# Substitutions in a nanobody against a plant cytochrome b5 domain

The target was a cytochrome b5 heme-binding domain-containing protein from land plants. Every structure and binding effect described here was inferred by computation, and none was measured.

Target sequence: MASIGDISAAQLSRYNGTNDALPILVAIRGKIYDVTSGKSFYGPGGSYAMFSGKDASRALAKMSTKQEDVVADLDGLTDKEIGVLDDWDRKFAAKYPVVGRVTDS

Starting nanobody: EVQLVESGGGLVQPGGSLTLSCAASGSTGIFDVMAWYRQAPGKKRELVAGIGIGGNEVYMDSVKGRFTISRDNAKNSVYLQMNSLRAEDTAVYYCAANKDAPGFFDYWGQGTLVTVSS

Modelled complex:
């Protein structure tokens, strides 16, 4: 997958699986992963579609699918929650290509 | 084929305790993340507790201090010790496990019912 470079959170939001011409992207700790190969999970109707086009860092740390947790902000999280986030980030890095970074995080 | 089977559910009085167990079969390795979810009648399924491969635990706010998640990697099992149970803890409790796919749980059990009632 070719790199998309650095984009804003606003630009990222369009890569949420609702436009078949675009890849599906998820940001974690500012890194943008192309999760298009996981469309069954991240595309519309998928179990994790709420992460698509967004920074999922807080949600992954908390193992949460609540919309209010799908944000980059990690303030107030425990060391254990950060450890869980790092576990998820390693799994994303092993399966999906990093294609850019979010500029406003 | 991986199968998750929950056990330990039942009827218990408020203030009581239960231990839920979830055993995995068919796996040839350690799950990376294991978790317990619950779904009460008329409500959405919600995370109760999760535990990563390194032993880091997370809990929903309402169960902190009352519930403890643990795992036994040699038995491919995850446990939920539930203490000081309340009526609002009544739900079907589902075991979930992640092995291959990042960011979500690959495997789900069929659930075990916990009823907290006088």
């Amino acid at each position: 997958m070719a790199s998309i470079g650095d984009i804003s959170a606003a630009q990222l939001s369009r890569y949420n699986g609702t436009n078949d011409a675009l890849p599906i992207l998820v940001a974690i700790r500012g890194k943008i992963y192309d999760v298009t190969s996981g469309k069954s999970f991240y595309g519309p109707g998928g179990s994790y579609a709420m992460f698509s086009g967004k920074d999922a860092s807080r949600a992954l740390a908390k193992m949460s699918t609540k919309q209010e947790d799908v944000v980059a902000d990690l303030d107030g999280l425990t060391d254990k929650e950060i450890g869980v986030l790092d576990d998820w980030d390693r799994k994303f890095a092993a399966k999906y290509p990093v294609v850019g970074r979010v500029t406003d995080s | 084929e991986v199968q998750l089977v929950e056990s330990g559910g039942g009827l218990v009085q408020p203030g009581g305790s239960l231990t839920l167990s979830c055993a995995a079969s068919g796996s040839t390795g350690i799950f990376d993340v294991m978790a317990w979810y619950r779904q009460a009648p008329g409500k959405k399924r919600e995370l109760v507790a999760g535990i990563g491969i390194g032993g880091n635990e997370v809990y929903m706010d309402s169960v902190k201090g009352r519930f403890t998640i643990s795992r036994d990697n040699a038995k491919n099992s995850v446990y939920l010790q539930m203490n000081s149970l309340r009526a609002e803890d009544t739900a079907v409790y589902y075991c979930a496990a992640n092995k291959d796919a990042p960011g979500f749980f690959d495997y789900w059990g069929q659930g075990t019912l916990v009823t907290v009632s006088s």

Numbering runs sequentially along each chain, without an antibody scheme.

In the starting design, CDR3 lay against an aromatic patch: binder Pro102 met target Tyr42, Lys91, Phe92, Lys95 and Tyr96, while binder Phe104 rested on target Tyr48. Binder Val33, Leu47 and Val58 gathered around target Met63, and binder Val33 and Asn98 touched target Trp88. Salt bridges joined binder Asp32 to target Lys91 and binder Glu57 to target Lys80.

Each variant was built on the running best and ranked against it. Only improvements were carried forward.

## Step 1: F104L

F104L left the modelled interface about level. In CDR3, leucine kept the contact with target Tyr48 and also reached Phe51, Leu60 and Trp88, but the wider packing brought no advantage.

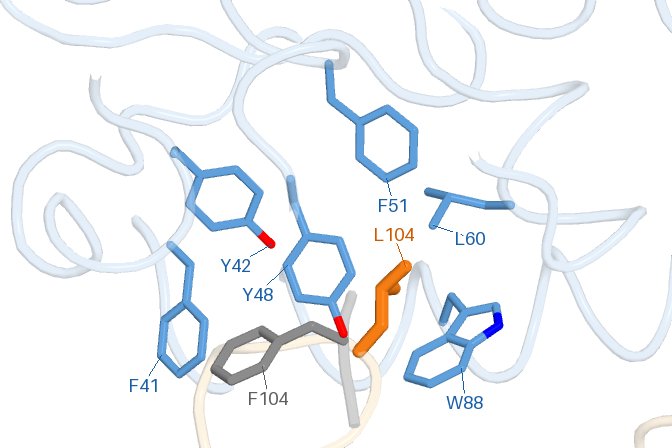
F104L near target Tyr48, Phe51, Leu60 and Trp88, with the old side chain gray, the new one orange and target residues blue. Dashes in these pictures mark polar contacts in a single prediction; only those that persist from model to model count as bonds in the text.

## Step 2: P102I

With P102I, the modelled interface held steady. Isoleucine gave up proline's packing around target Phe92, instead touching Phe41 and making a backbone hydrogen bond to Tyr96. The losses and gains may have cancelled.

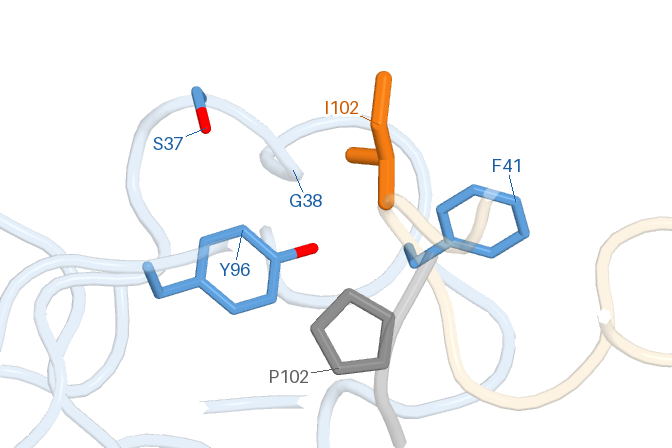
P102I near target Phe41 and Tyr96, with the old binder laid onto the new pose.

## Step 3: V58M

V58M made the modelled interface deteriorate sharply. The CDR2 valine had nestled against target Met63, Glu81 and Val84, whereas the variant could not be placed reliably. Methionine may have been too long for that space.

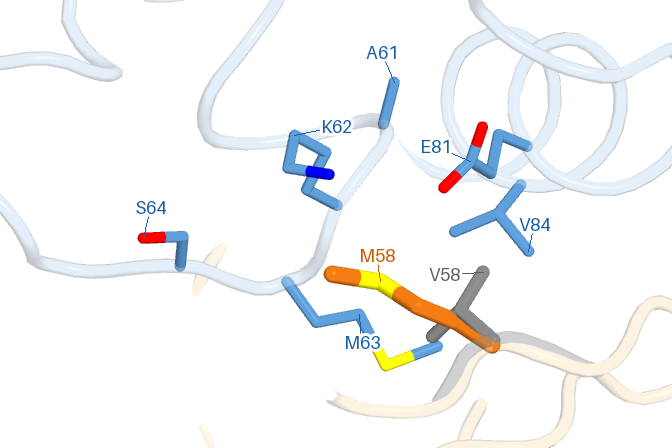
V58M overlaid on the earlier pose, near target Met63, Glu81 and Val84.

## Step 4: G103R

The modelled interface deteriorated with G103R. Glycine had grazed a hydrophobic patch including target Tyr48, Leu60 and Trp88. No dependable pose emerged for arginine, whose long, charged side chain probably suited that patch poorly.

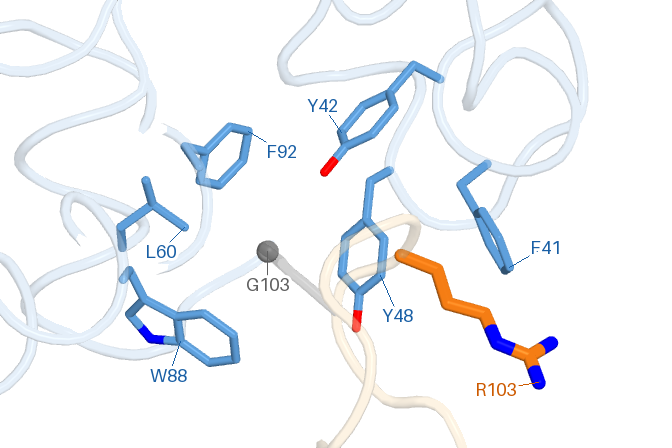
G103R overlaid on the earlier pose, near target Tyr48, Leu60 and Trp88.

## Step 5: G54R

G54R improved the modelled interface and entered the running best. Where the CDR2 glycine had scarcely reached target Asp87, arginine formed a salt bridge, and binder Ile53 added a backbone hydrogen bond to the same aspartate. These gains apparently outweighed the nearby positive charge of target Arg90.

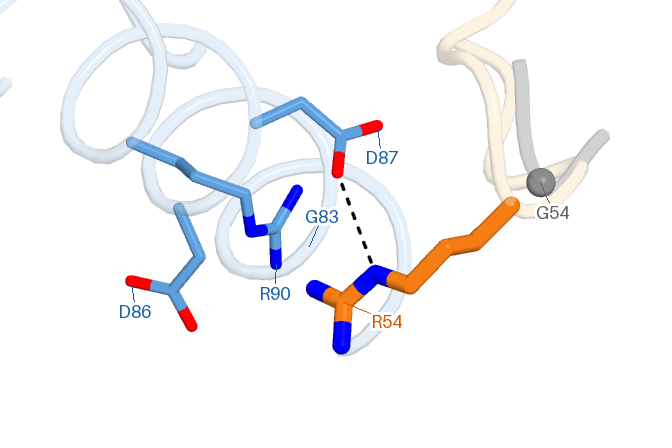
G54R beside target Asp87 and Arg90.

## Step 6: N98S/F104V

N98S/F104V made little difference to the modelled interface. Serine preserved asparagine's packing against target Trp88. Valine touched target Phe41 and Tyr48, losing phenylalanine's broader hydrophobic contacts, which suggested some tolerance in this loop.

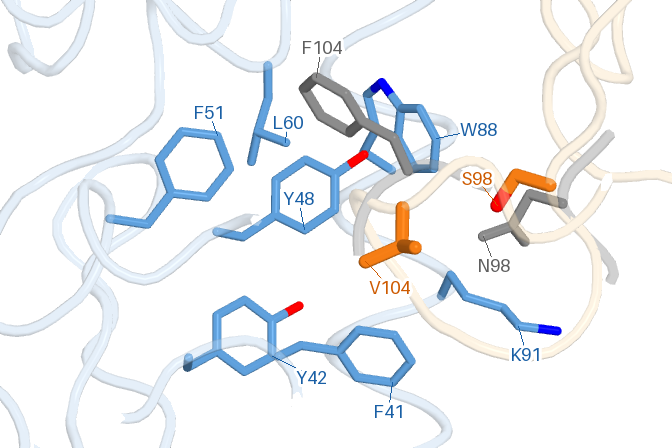
N98S/F104V with target Phe41, Tyr48, Trp88 and Lys91.

## Step 7: E57K

After E57K, the modelled interface improved greatly, and the variant became the running best. Glutamate's salt bridge to target Lys80 disappeared, and lysine made little contact there, so the local contacts did not explain the gain. Changes elsewhere may have contributed: binder Tyr37 hydrogen-bonded to the backbone of target Met63, and binder Ile53 settled against target Asp87 and Lys91.

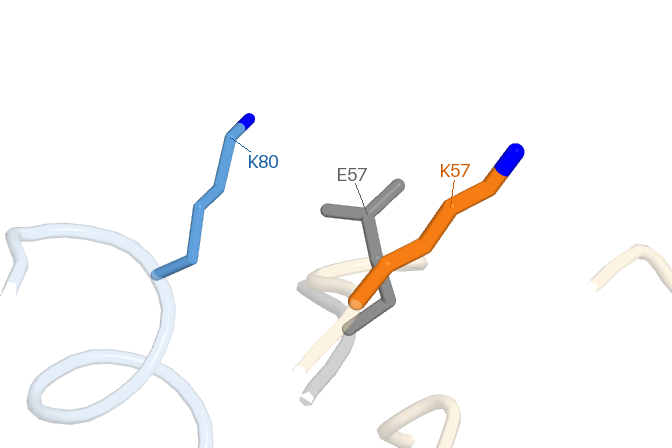
E57K beside target Lys80.

## Step 8: G103P

G103P caused a large deterioration in the modelled interface. Proline pressed against target Tyr48, Leu60, Trp88 and Phe92, but glycine's backbone hydrogen bond to Tyr48 vanished, as did the hydrogen bonds from binder Tyr37 and Ile53. The added packing seemingly could not compensate in this background.

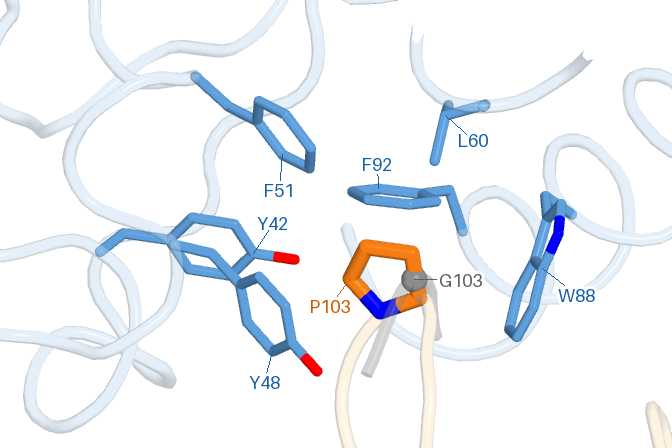
G103P among target Tyr48, Leu60, Trp88 and Phe92.

## Step 9: V58T

The modelled interface deteriorated severely with V58T. Valine had contacted target Met63, Glu81 and Val84, while threonine yielded no trustworthy pose. The two are similar in shape, so the added hydroxyl may have been poorly accommodated in this design.

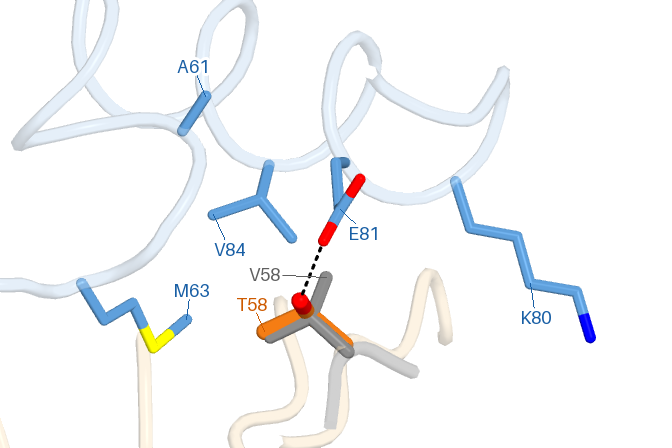
V58T near target Met63, Glu81 and Val84.

## Step 10: G52Y

With G52Y, the modelled interface deteriorated markedly. The CDR2 glycine had lain just within reach of target Met63, Val84 and Asp87. The variant's placement was uncertain, plausibly because an aromatic ring needed more room.

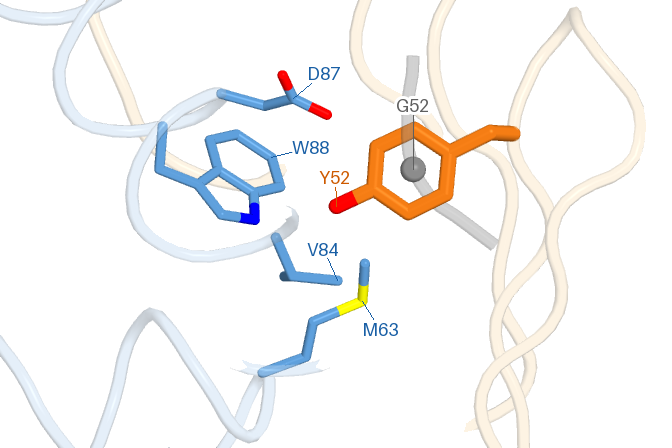
G52Y near target Met63, Val84, Asp87 and Trp88.

## Step 11: G52T

G52T left the modelled interface roughly unchanged. Threonine reached further than glycine, packing against target Val84 and hydrogen-bonding to Asp87. Binder Tyr37 and Ile53 lost their hydrogen bonds, however, perhaps making this an even trade.

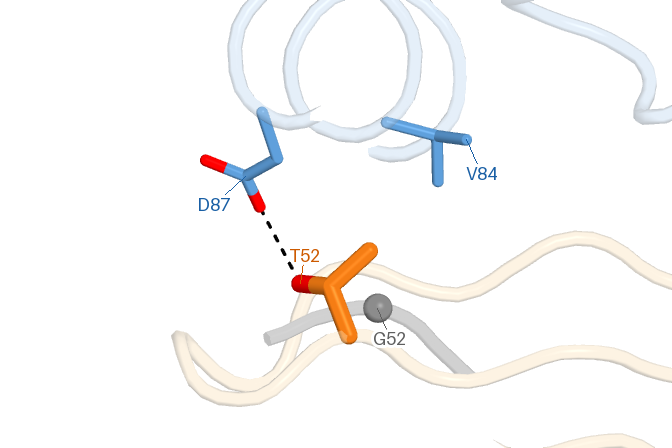
G52T beside target Val84 and Asp87.

## Step 12: D32E

A steep deterioration of the modelled interface followed D32E. The CDR1 aspartate had formed a salt bridge with target Lys91, and glutamate gave no reliable pose. Since the charge was preserved, side-chain length probably mattered.

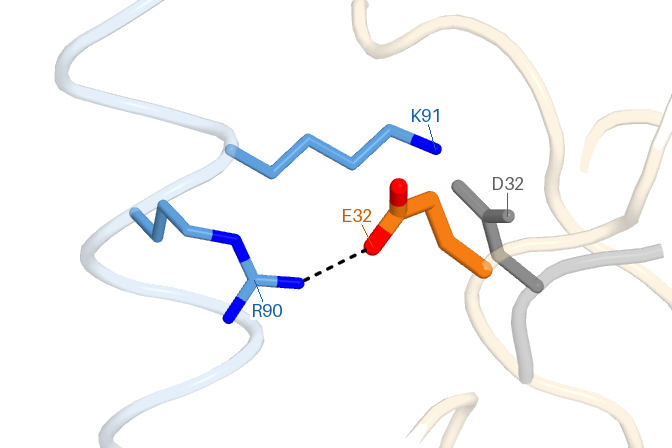
D32E near target Arg90 and Lys91.

## Step 13: K57E/G103P

K57E/G103P made the modelled interface deteriorate. Glutamate restored the salt bridge to target Lys80, and proline covered the aromatic patch while retaining the backbone hydrogen bond to target Tyr48. Binder Tyr37 lost its hydrogen bond and Ile53 its packing. The setback was smaller than with G103P alone, suggesting that the effects were not additive.

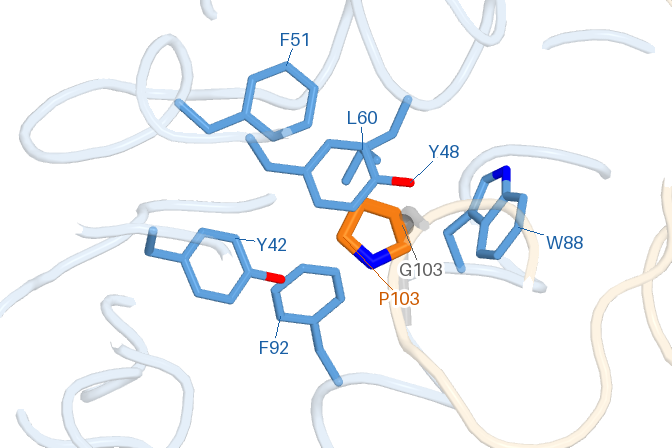
G103P among target Tyr42, Tyr48, Trp88 and Phe92.

## Step 14: F104W

The modelled interface deteriorated heavily with F104W. Phenylalanine had touched target Phe41, Ser47 and Tyr48, whereas tryptophan spread toward Met50, Leu60, Met63 and Trp88. Binder Gly103 lost its hydrogen bond, and binder Val58 left target Val84, so the larger ring may have disturbed the overall fit.

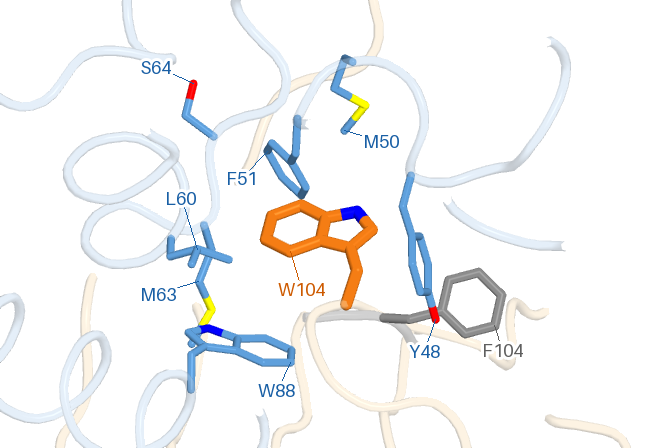
F104W among target Tyr48, Met50, Met63 and Trp88.

## Step 15: F105P

F105P brought a major deterioration in the modelled interface. Phenylalanine had only brushed target Tyr48, Met63 and Trp88, yet the variant had no convincing pose. Proline restricts the backbone and removes its amide hydrogen, which may have distorted CDR3.

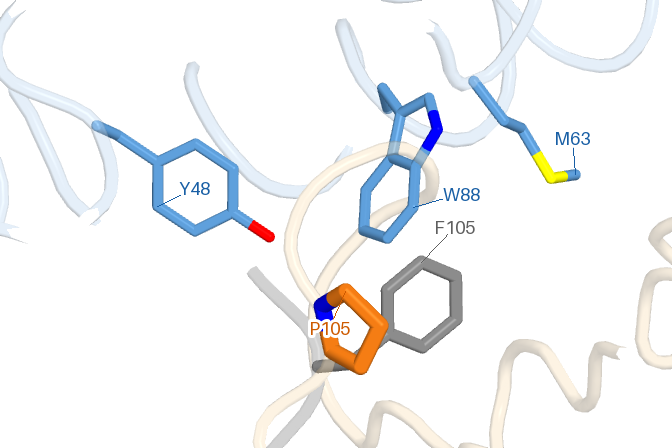
F105P overlaid on the earlier pose, near target Tyr48, Met63 and Trp88.

## Step 16: G52T/G103P

G52T/G103P improved the modelled interface, and both substitutions joined the running best. Threonine engaged target Val84 and Asp87, while proline exchanged glycine's hydrogen bond for packing against target Tyr42, Tyr48, Phe51 and Phe92. On the same background, G52T alone had been neutral and G103P strongly unfavorable, so the benefit belonged to the pair. Threonine perhaps supported a seating that accommodated proline.

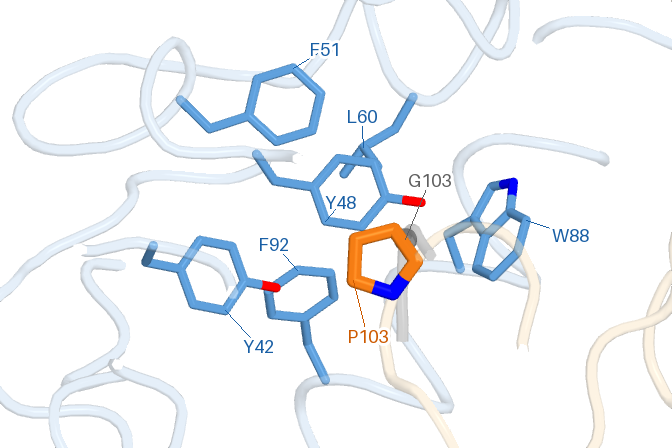
G103P with target Tyr42, Tyr48, Phe51 and Phe92.

## Step 17: V58T

The modelled interface improved with V58T, which was carried forward. Threonine kept valine's contacts with target Lys62, Met63 and Glu81 and added a hydrogen bond to Glu81. Unlike in step 9, the valine being replaced touched target Lys62 instead of Val84, and this more polar setting may have suited a hydroxyl.

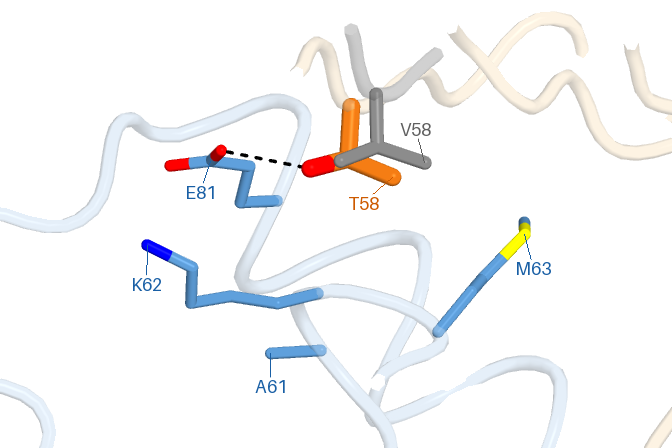
V58T beside target Lys62, Met63 and Glu81.

## Step 18: T58D/F105L

With T58D/F105L, the modelled interface deteriorated sharply. Both original residues had contacted target Met63, threonine had also bonded to Glu81, and the variant could not be positioned with confidence. Repulsion between aspartate and target Glu81 was plausible, but neither substitution was tested alone.

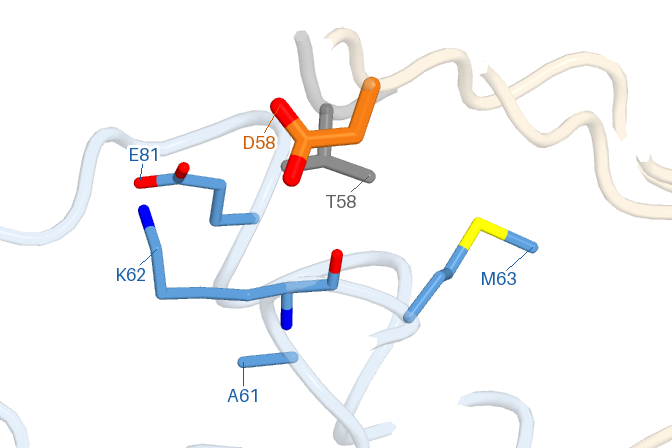
T58D near target Lys62, Met63 and Glu81.

## Step 19: P103L/F104Y

P103L/F104Y led the modelled interface to deteriorate. Leucine traded proline's packing on target Leu60, Trp88 and Phe92 for Phe51, Met63 and Thr65. Tyrosine reached only target Phe41 and Tyr48, and binder Asn98 lost its contacts with target Trp88 and Lys91. Withdrawal from Trp88 may have mattered, though the two substitutions' effects could not be separated.

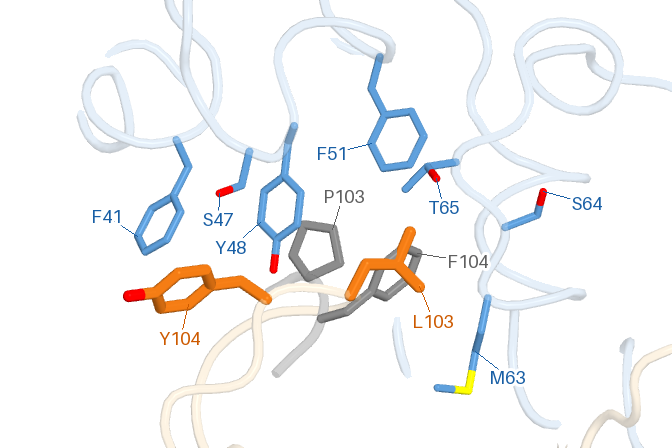
P103L/F104Y with target Phe41, Tyr48, Phe51 and Met63.

## The best design and what the predictions favor

The best design came from step 17 and carried G52T/G54R/E57K/V58T/G103P. Its modelled interface was confidently predicted and greatly improved over the start.

Final sequence: EVQLVESGGGLVQPGGSLTLSCAASGSTGIFDVMAWYRQAPGKKRELVAGITIRGNKTYMDSVKGRFTISRDNAKNSVYLQMNSLRAEDTAVYYCAANKDAPPFFDYWGQGTLVTVSS

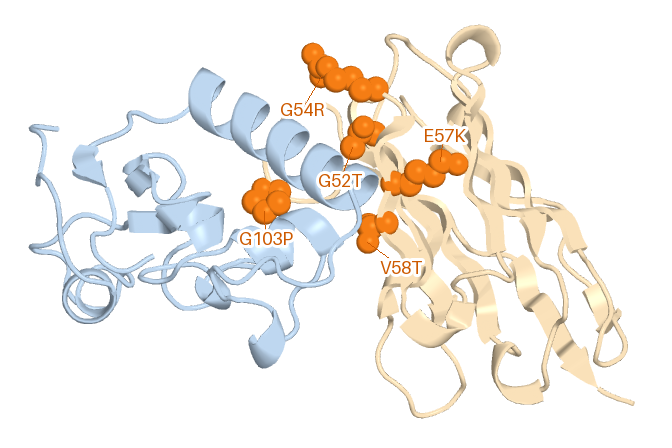
The final complex, with the target pale blue, the binder pale orange and side chains differing from the start as orange spheres.

The predictions favor hydrophobic CDR3 residues over target Tyr48, Leu60, Trp88 and Phe92, supplied here by binder Pro102, Pro103 and Phe104, with binder Val33, Leu47 and Phe105 covering target Met63. Earlier backgrounds tolerated isoleucine at binder position 102 and smaller hydrophobic residues at 104, while Pro103 helped only alongside Thr52.

Around that core, they favor closely fitted polar partners: binder Asp32 for target Lys91, binder Thr52 and Arg54 for target Asp87, and binder Thr58 for target Glu81 once Thr52 and Pro103 are present. Lysine is preferred to glutamate at binder position 57, despite the lost salt bridge.

They disfavor glutamate at binder position 32, tyrosine at 52, methionine at 58, arginine at 103, tryptophan at 104 and proline at 105. Extra contacts alone did not ensure better predicted binding, and a substitution's value could reverse when other binder positions changed.